Binder design against a frog THD domain: a walk through the edits

The target is a THD domain-containing protein from Neobatrachia, a large group of frogs, and the sequence used may be one domain of it. THD stands for TNF homology domain, the β-sandwich fold shared by ligands of the tumour necrosis factor family. The binder is a minibinder of 70 residues. Every structure and every binding outcome described here is a model's prediction, not a laboratory result.

Target sequence: MCSTATRGSRRNTLEWRSEDDVAFIQKMEQPMSTTLVAPRPGLYYIYCQVGFVGTDTHLLLLSQVLTWDEATNQNVSLILGTESVSAPPWRASLTLGGLVHLQGEQRLYVHVSHPQFVDYSEGKTFFGVIKIS

Starting design: DRTKEVIFDARGSRAIARRIARSLVALLREQEGYEAELRETPDEVRVTIRGLPGADGRVRARVRPVRPDD

Folding the sequences together gives this model.
Amino acid sequence: MCSTATRGSRRNTLEWRSEDDVAFIQKMEQPMSTTLVAPRPGLYYIYCQVGFVGTDTHLLLLSQVLTWDEATNQNVSLILGTESVSAPPWRASLTLGGLVHLQGEQRLYVHVSHPQFVDYSEGKTFFGVIKIS
Amino acid sequence: DRTKEVIFDARGSRAIARRIARSLVALLREQEGYEAELRETPDEVRVTIRGLPGADGRVRARVRPVRPDD
Repeated sequence: MCSTATRGSRRNTLEWRSEDDVAFIQKMEQPMSTTLVAPRPGLYYIYCQVGFVGTDTHLLLLSQVLTWDEATNQNVSLILGTESVSAPPWRASLTLGGLVHLQGEQRLYVHVSHPQFVDYSEGKTFFGVIKIS
Repeated sequence: DRTKEVIFDARGSRAIARRIARSLVALLREQEGYEAELRETPDEVRVTIRGLPGADGRVRARVRPVRPDD
């Protein structure tokens, strides 16, 4: 099979699988593959890990959790992490976590500096958001 | 007193569930007025939180894997 989704597939905003399990008491809405939505105001725990693998030398890897702030028409970084890598072959894991107050109907997404190096192996790259209060 | 339970599924990866749960506990302990306790069983890692205003009940947290690039 031949796929042609090459350049459009390497976006800096990562796409996430939807949740299909019925055991959740609270679920975040996912209107687009890139985006989770906090439907109600409250305190949320945001957790994200992005794994990276590559062979290029001397890179600064970055991942962050963003929201769109409609009041200022700007992306706002809620959590940001960086890691320098040097000698190939290298692996890195940027683990982000935070307690963040959200206003409701806020969109959340993950931006990375080097989408071409994201590790898609099981357990290496994942995103989650839950309402704590 | 009201309690909130956050349950992380450990069947896929206990190390991931434990790391995420420990991070939550650490963050909660930096806040005044909260108590957080972590317990592990074979199938889950559970964080019990007391002192949260308006919080009650149980929520199961899962992680969403990245979609492979086609």

The site on the target has two characters. Its centre is a greasy, aromatic surface built from strands, with L43, Y45, Y47, L99, F126, I130 and I132 as the main features. Its edge is a more polar stretch near the start of the chain, where R10, R11, E15, W16 and R17 lie close to Y120 and T125. In the starting design, the binder's helix 1 and the strand residue F8 cover the centre, while a loop running from R62 to R67 follows the edge, held largely by hydrogen bonds between the two backbones. Each mutant below is compared with the reference, meaning the best design so far, which at first is the starting design.

The first mutant carries I16A/P68D, one edit in helix 1 and one in the loop near the binder's end. It scores level with the reference, which stays. In the reference, I16 packs against the target's G123 and F126, and P68 only grazes R17 and Y120. A16 keeps F126 but loses G123, while D68 forms a salt bridge with the target's R10 and rests on Y120. A smaller side chain and a new charge pair may offset each other, though the two edits cannot be separated here.

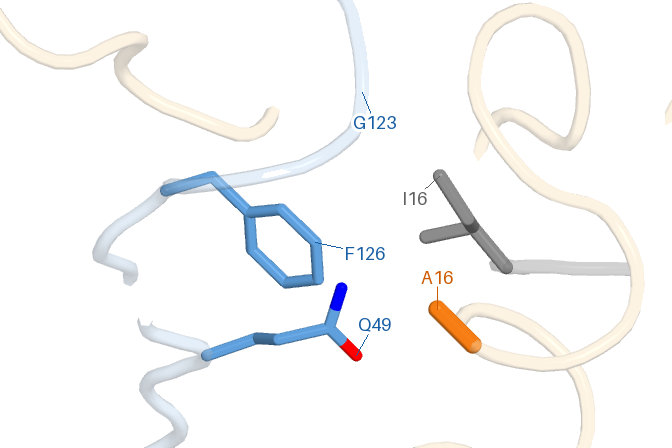
Close-up of I16A near the target's Q49, G123 and F126, with the old side chain in gray, the new one in orange and the target's residues in blue. The close-ups each come from a single predicted structure, whose polar contacts are dashed; the text goes by what most predictions agree on, which may be fewer bonds.

The next mutant is R19D/R67K, again one edit in helix 1 and one in the loop. No real difference from the reference is predicted, and the reference stays. R19 hydrogen-bonds to the target's Q49, and D19 makes no lasting contact at all. K67 keeps the backbone hydrogen bond to E15 and the packing on E15, W16 and R17, losing only S33. Lysine probably serves here because it keeps arginine's positive charge beside the acidic E15.

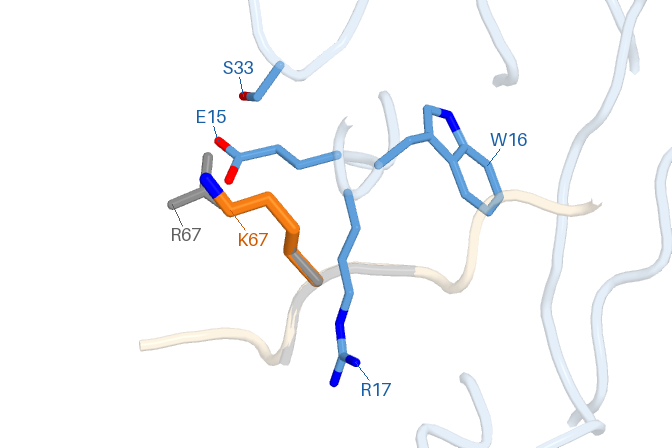
Close-up of R67K with the target's E15, W16, R17 and S33.

L27F/A61L comes next, with L27 in the middle of helix 1 and A61 in strand 4. This mutant scores far below the reference and is dropped. In the reference, L27 packs on the target's Y45, G98 and L99, and A61 lies against I130. With both edits in place the model no longer settles on a believable placement for the binder, so there are no new contacts to read. Both new side chains are larger than the old ones, and crowding is a plausible cause, but which edit does the harm is unknown.

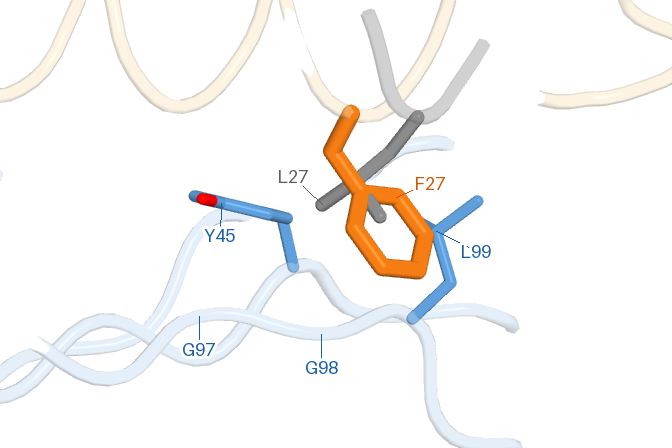
Close-up of L27F with the target's Y45, G97, G98 and L99.

R64->F is a single edit in the loop along the target's edge. The mutant is expected to bind about as well as the reference, which is kept. R64 packs on the target's E19 and L36, and its backbone pairs with that of F127. F64 gives up E19, keeps L36 and the backbone pairing, and adds packing on F127. The likely reading is that greasy contact with one phenylalanine makes up for the lost contact with E19.

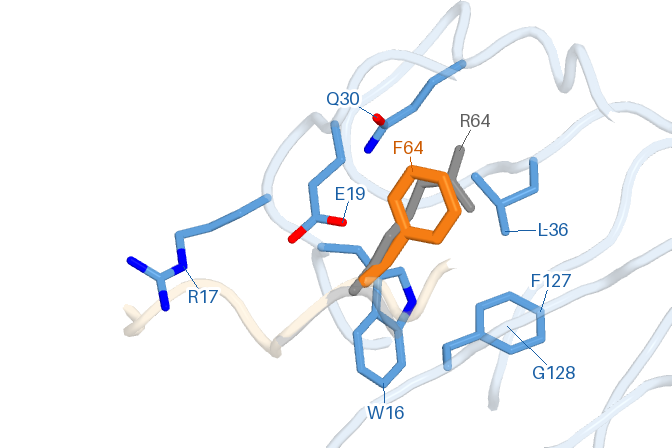
Close-up of R64F with the target's W16, R17, E19, Q30, L36, F127 and G128.

E32->Y sits near the end of helix 1. This mutant scores above the reference and becomes the new reference. E32 has no steady contact with the target, whereas Y32 packs on L43 and L99. Contacts around I130 also reshuffle, with the binder's V59 gaining it and V6 and A61 losing it. Because the edit stands alone, the gain belongs to it, and the probable reason is that an aromatic ring suits two leucines better than a charged side chain does.

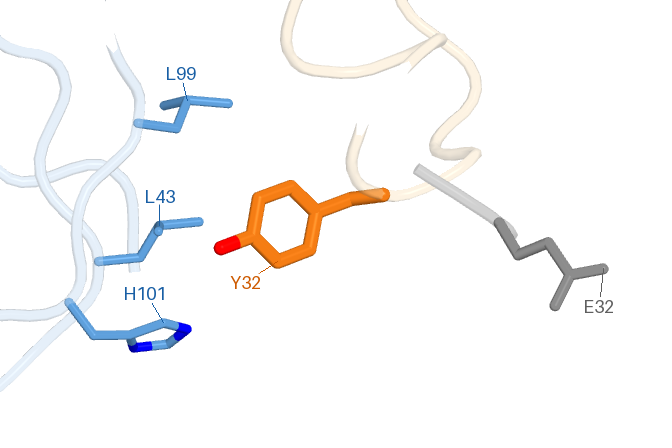
Close-up of E32Y with the target's L43, L99 and H101, the old binder laid onto the new pose.

Q31N/V59R pairs a helix 1 edit with one in strand 4. The mutant is predicted to destabilize the complex badly, and the reference stands. Q31 only brushes the target's L99, and N31 loses even that. V59 packs on Q26 and I130, while R59 keeps I130 alone. Elsewhere L52 lets go of S133, and R67 gains packing on R17. Arginine is much bigger than valine and may not fit the space at 59, but the changes in contact look too small to account for so large a drop.

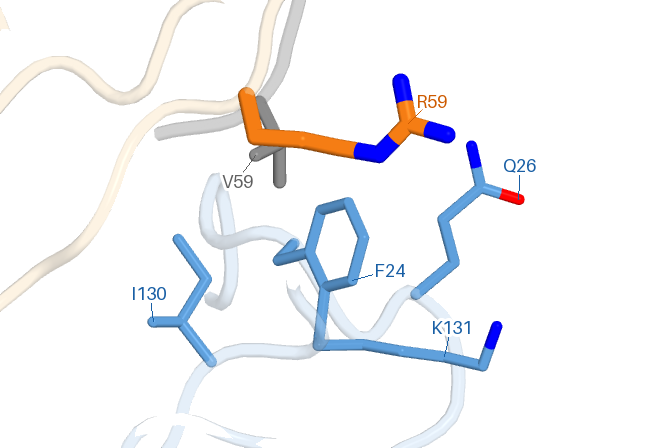
Close-up of V59R with the target's F24, Q26, I130 and K131.

V59Y/R62K changes strand 4 and the start of the loop that follows it. This one is expected to be a weaker binder than the reference, by a plain margin, and is not carried forward. Y59 makes only glancing contact with the target's Q26, I130, K131 and I132, where V59 had packed on the first two. R62 rests on E19 in the reference, and K62 merely grazes F127 and G128. The whole binder also shifts on the target. A bulky tyrosine at 59 may help push it out of place, though the lysine could share the blame.

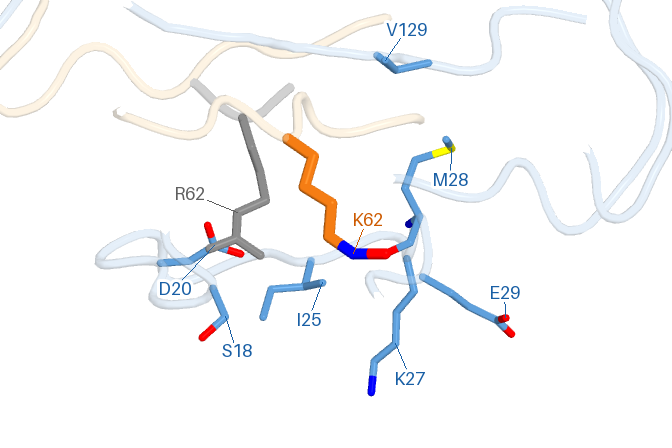
Close-up of R62K with the target's S18, D20, I25, K27, M28, E29 and V129.

I16Y/V59M puts larger side chains in helix 1 and strand 4. The mutant falls far below the reference, which remains in place. Y16 stays on the target's F126 and reaches Q49, but leaves G123. M59 gives up both Q26 and I130 and packs on K131 instead. The binder's V6 picks up I130, while L24 loses I132. Extra size at one or both positions probably disturbs the fit, and the pair does not show which matters more.

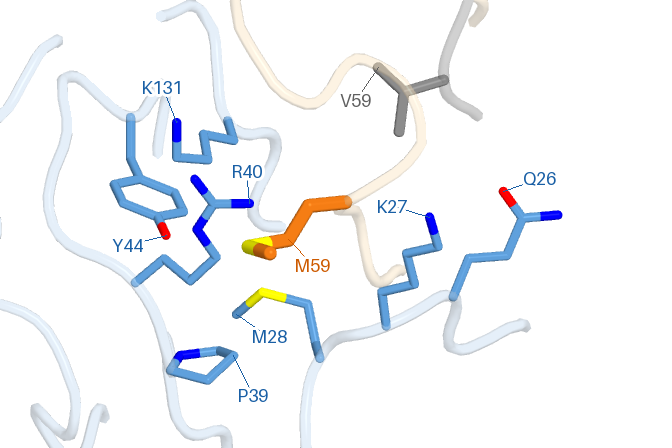
Close-up of V59M with the target's Q26, K27, M28, P39, R40, Y44 and K131, the old binder laid onto the new pose.

I16V/V66A trims helix 1 and the edge loop. It scores about the same as the reference, and nothing is carried forward. V16 keeps the target's F126 and loses G123. V66 packs on W16 and T125; A66 does the same, adds Y120, and gains a backbone-to-backbone hydrogen bond with T125. V6 and A61 now pack on I130 and V63 on Y47, while V59 leaves I130. Alanine's small size may let the loop lie closer to the target, yet any benefit does not show in the score.

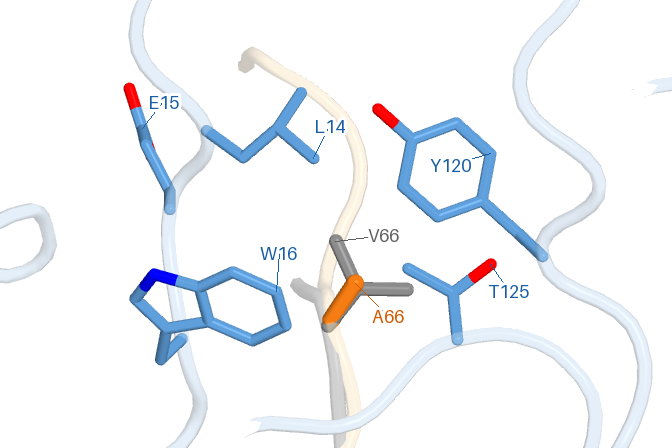
Close-up of V66A with the target's L14, E15, W16, Y120 and T125.

Y32H/P68M returns to the end of helix 1 and to the loop near the binder's end. The outcome is a near tie, so the reference holds. H32 still packs on the target's L99 but no longer on L43. M68 packs on Y120, which P68 only brushed, and R67 gains packing on R17. Histidine is also aromatic, which may be why it can stand in for tyrosine here, although the methionine could be hiding a small loss.

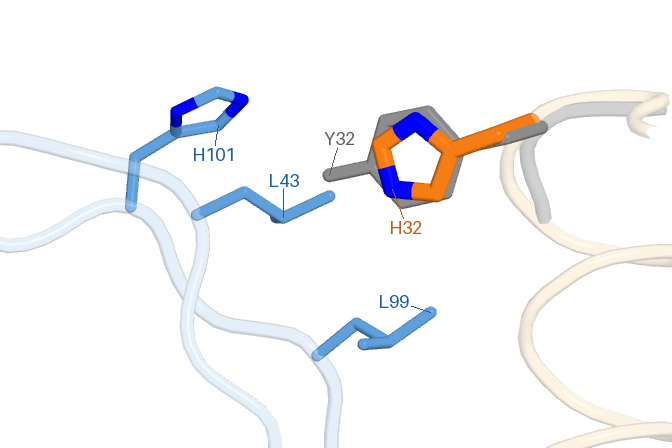
Close-up of Y32H with the target's L43, L99 and H101.

S23A/V66A combines a helix 1 edit with the loop edit V66->A, seen before beside I16V. This mutant is expected to be a stronger binder than the reference and replaces it. S23 hydrogen-bonds to the target's Y45, whereas A23 hardly touches it. A66 again packs on W16, Y120 and T125 and pairs its backbone with T125. V6 and A61 gain I130, V59 loses it, and the binder's D69 forms a salt bridge with R10. The lost hydrogen bond was probably worth little in this greasy setting. The gain belongs to the pair, since V66->A has not been tried alone.

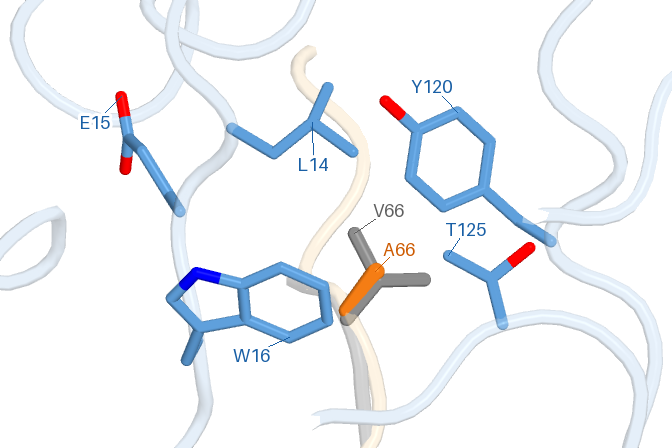
Close-up of V66A with the target's L14, E15, W16, Y120 and T125.

L24I/P68D edits the middle of helix 1 and the loop near the end. The mutant is predicted to destabilize the complex severely, and the reference stays. L24 packs on the target's Y45 and I132; I24 holds Y45 and moves from I132 to Y47. D68 packs on Y120 just as P68 did. The binder shifts as a whole: F8 loses both Y45 and Y47, and I16 loses F126, while K4 and S13 pick up new contacts. Isoleucine has a different shape from leucine and may not fill the same space. P68->D did no visible harm beside I16A, which points towards L24->I without proving it.

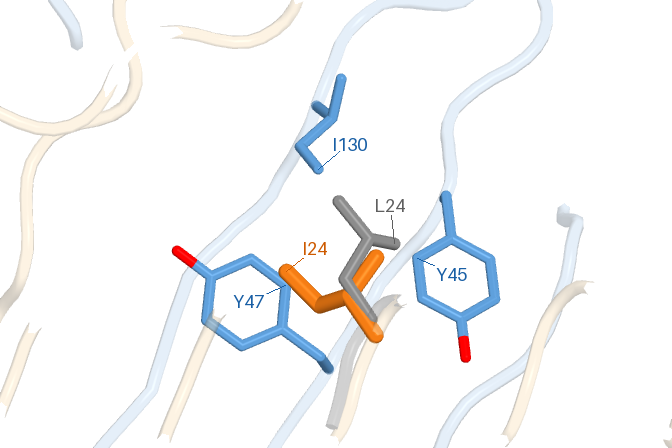
Close-up of L24I with the target's Y45, Y47 and I130, the old binder laid onto the new pose.

P53K/R64F edits a loop near the target's S133 and revisits position 64. It ranks level with the reference, which is kept. K53 grazes S133 exactly as P53 did. R64 forms a salt bridge with E19 in this reference and also packs on E19 and L36; F64 drops E19 and instead packs on S18, Q30, L36 and F127, with its backbone pairing to F127 intact. D69 also loses its salt bridge with R10. As before, greasy packing seems able to replace what arginine does at 64.

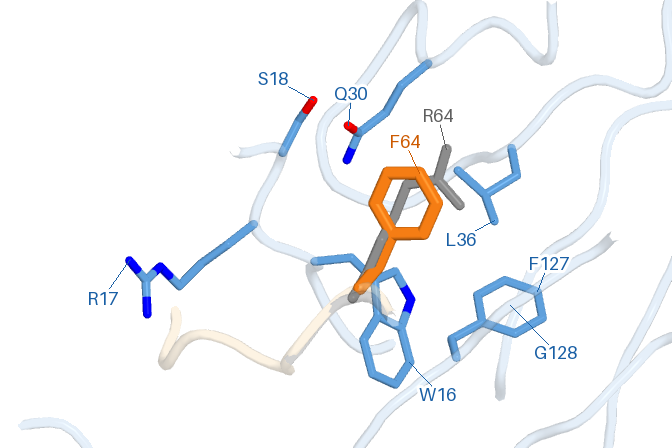
Close-up of R64F with the target's W16, R17, S18, Q30, L36, F127 and G128.

F8H/P53G edits strand 1 and that same loop. The mutant scores far below the reference and is set aside. F8 packs on the target's Y45 and Y47, while H8 keeps Y47, leaves Y45 and touches I130. G53 loses the faint contact with S133. Further off, R67 comes away from E15 and D69 loses its salt bridge with R10. Histidine is smaller and more polar than phenylalanine, so it is probably a poorer partner for the two tyrosines, though the glycine may contribute.

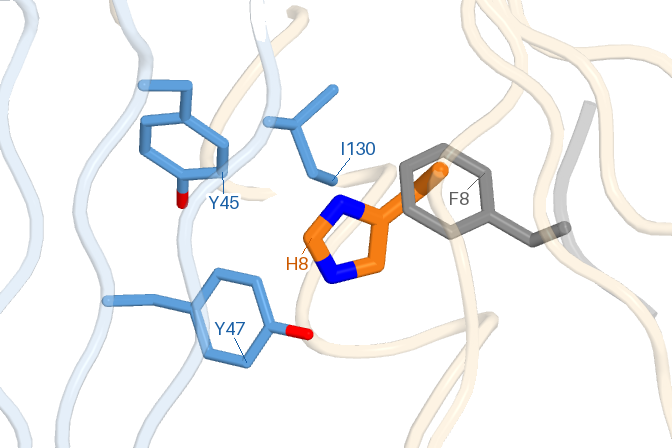
Close-up of F8H with the target's Y45, Y47 and I130, the old binder laid onto the new pose.

L28Y/V63Q alters helix 1 and the edge loop. This mutant, too, lands far below the reference, and the reference is unchanged. L28 packs on the target's L99, and V63 on Y47 and F126. After the edits the model cannot place the binder reliably, so the new side chains have no contacts worth describing. Both are larger than the ones they replace and may not fit, but the result does not say which one is at fault.

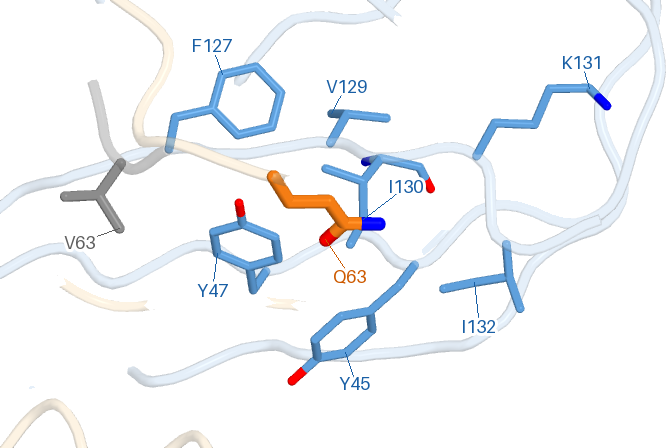
Close-up of V63Q with the target's Y45, Y47, F127, V129, I130, K131 and I132, the variant laid onto the earlier design's pose.

A23L/D69K returns to position 23 in helix 1 and edits the loop close to the binder's end. The mutant scores above the reference and takes its place. A23 barely meets Y45, while L23 packs on the target's G97. D69 has a salt bridge with R10; K69 gives that up, but its side chain hydrogen-bonds to the backbone of R10 and T13 and packs on R11. R19 gains packing on T95, I20 loses packing on Y45, and L24 loses I132. Leucine probably helps by being long enough to reach the target where alanine is not, but the lysine may deserve part of the credit.

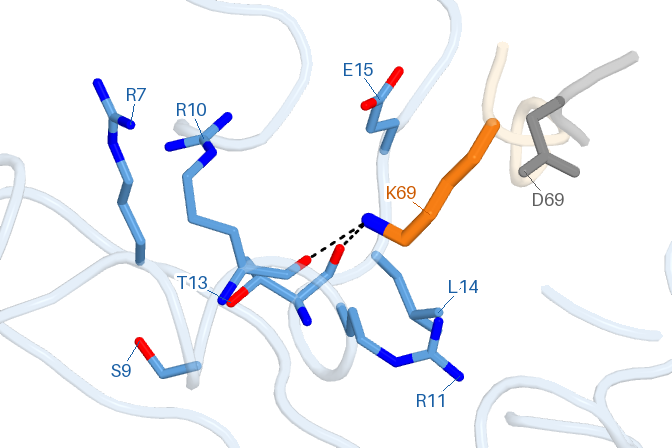
Close-up of D69K with the target's R7, S9, R10, R11, T13, L14 and E15.

Q31->E is a single edit in helix 1. It makes no real difference to the predicted binding, and the reference stays. Q31 only skims the target's L99, and E31 has no steady contact. A side chain that does so little at the interface can probably change its charge without much effect.

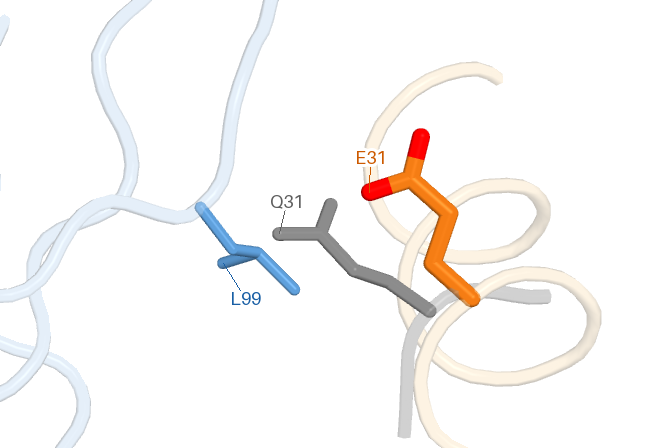
Close-up of Q31E with the target's L99.

V63T/R64A changes two neighbours in the edge loop. The mutant matches the reference closely, and the reference is kept. T63 still packs on the target's Y47 and F126 and adds a hydrogen bond to Y47. A64 loses L36 but keeps its backbone pairing with F127. F8 and V59 gain I130 and I20 regains Y45, while R62 loses its backbone hydrogen bond to Y47. Threonine is close to valine in size, which may be why it fits.

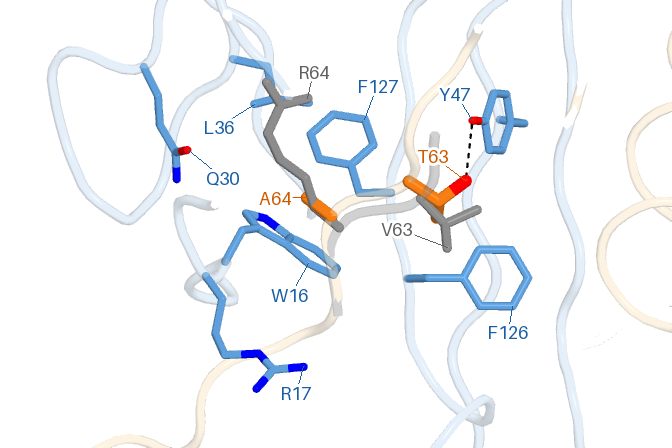
Close-up of R64A and V63T with the target's W16, R17, Q30, L36, Y47, F126 and F127.

K69->R swaps one positive side chain for another. The mutant scores no differently from the reference in any meaningful way, so K69 stays. R69 keeps the side-chain hydrogen bonds to the backbone of the target's R10 and T13 and the packing on R11, and adds packing and a salt bridge with E15. The two residues probably do much the same job here, and the contacts do not explain why the extra salt bridge brings no gain.

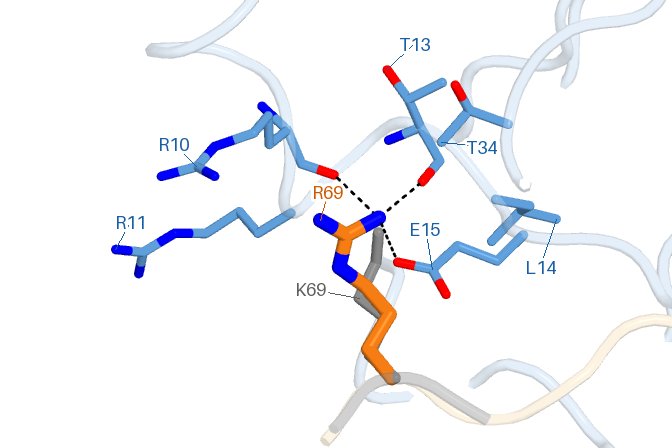
Close-up of K69R with the target's R10, R11, T13, L14, E15 and T34.

The best design is therefore the reference left standing, which differs from the start by S23L, E32Y, V66A and D69K. It scores far above the starting design, and the model places its interface with confidence.

Final design: DRTKEVIFDARGSRAIARRIARLLVALLREQYGYEAELRETPDEVRVTIRGLPGADGRVRARVRPARPKD

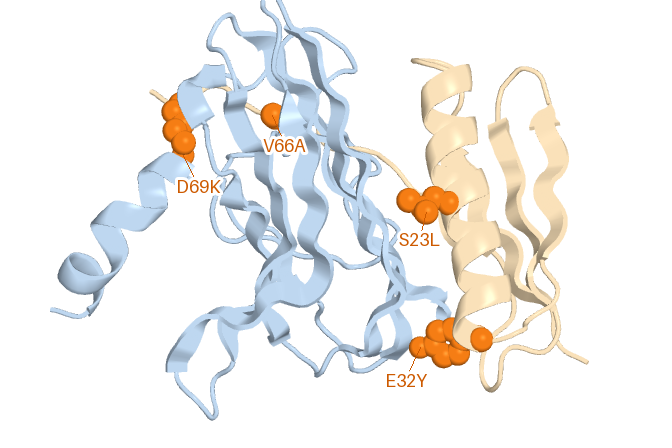
The whole final complex, with the target in pale blue, the binder in pale orange and the side chains that differ from the start as orange spheres.

What does this target want from a binder? The predictions favor a greasy helix over the central strands. Leucines at 24, 27 and 28 meet Y45, the G97 to L99 stretch and their surroundings, and every replacement tried there came with a large predicted loss, always beside a second edit. At 32 an aromatic side chain is favored: tyrosine brought a gain on its own, and histidine held level beside another edit. At 23 a nonpolar residue is favored, with leucine in the best design, though each step there came with a partner. Position 16 tolerates alanine or valine, while tyrosine appeared only in a mutant that failed badly.

In the strands, the predictions favor phenylalanine at 8, against the target's Y45 and Y47, and a small valine at 59, where arginine, tyrosine and methionine all belonged to losing pairs. Position 63 seems to want something the size of valine or threonine. Along the edge, much of the hold comes from backbone hydrogen bonds, so the side chain at 64 can be arginine, phenylalanine or alanine with little predicted change. Alanine suits 66, a positive charge is accepted at 67 near E15, and lysine or arginine works at 69, where hydrogen bonds to the target's backbone appear to matter more than pairing with R10.

The things to avoid are extra bulk at 59, swaps among the central leucines, and a polar replacement for F8. Positions 19 and 31 look forgiving, so they are reasonable places to adjust other properties of the binder. Where two edits arrived together, these lessons remain likely readings, and single edits would be the way to test them.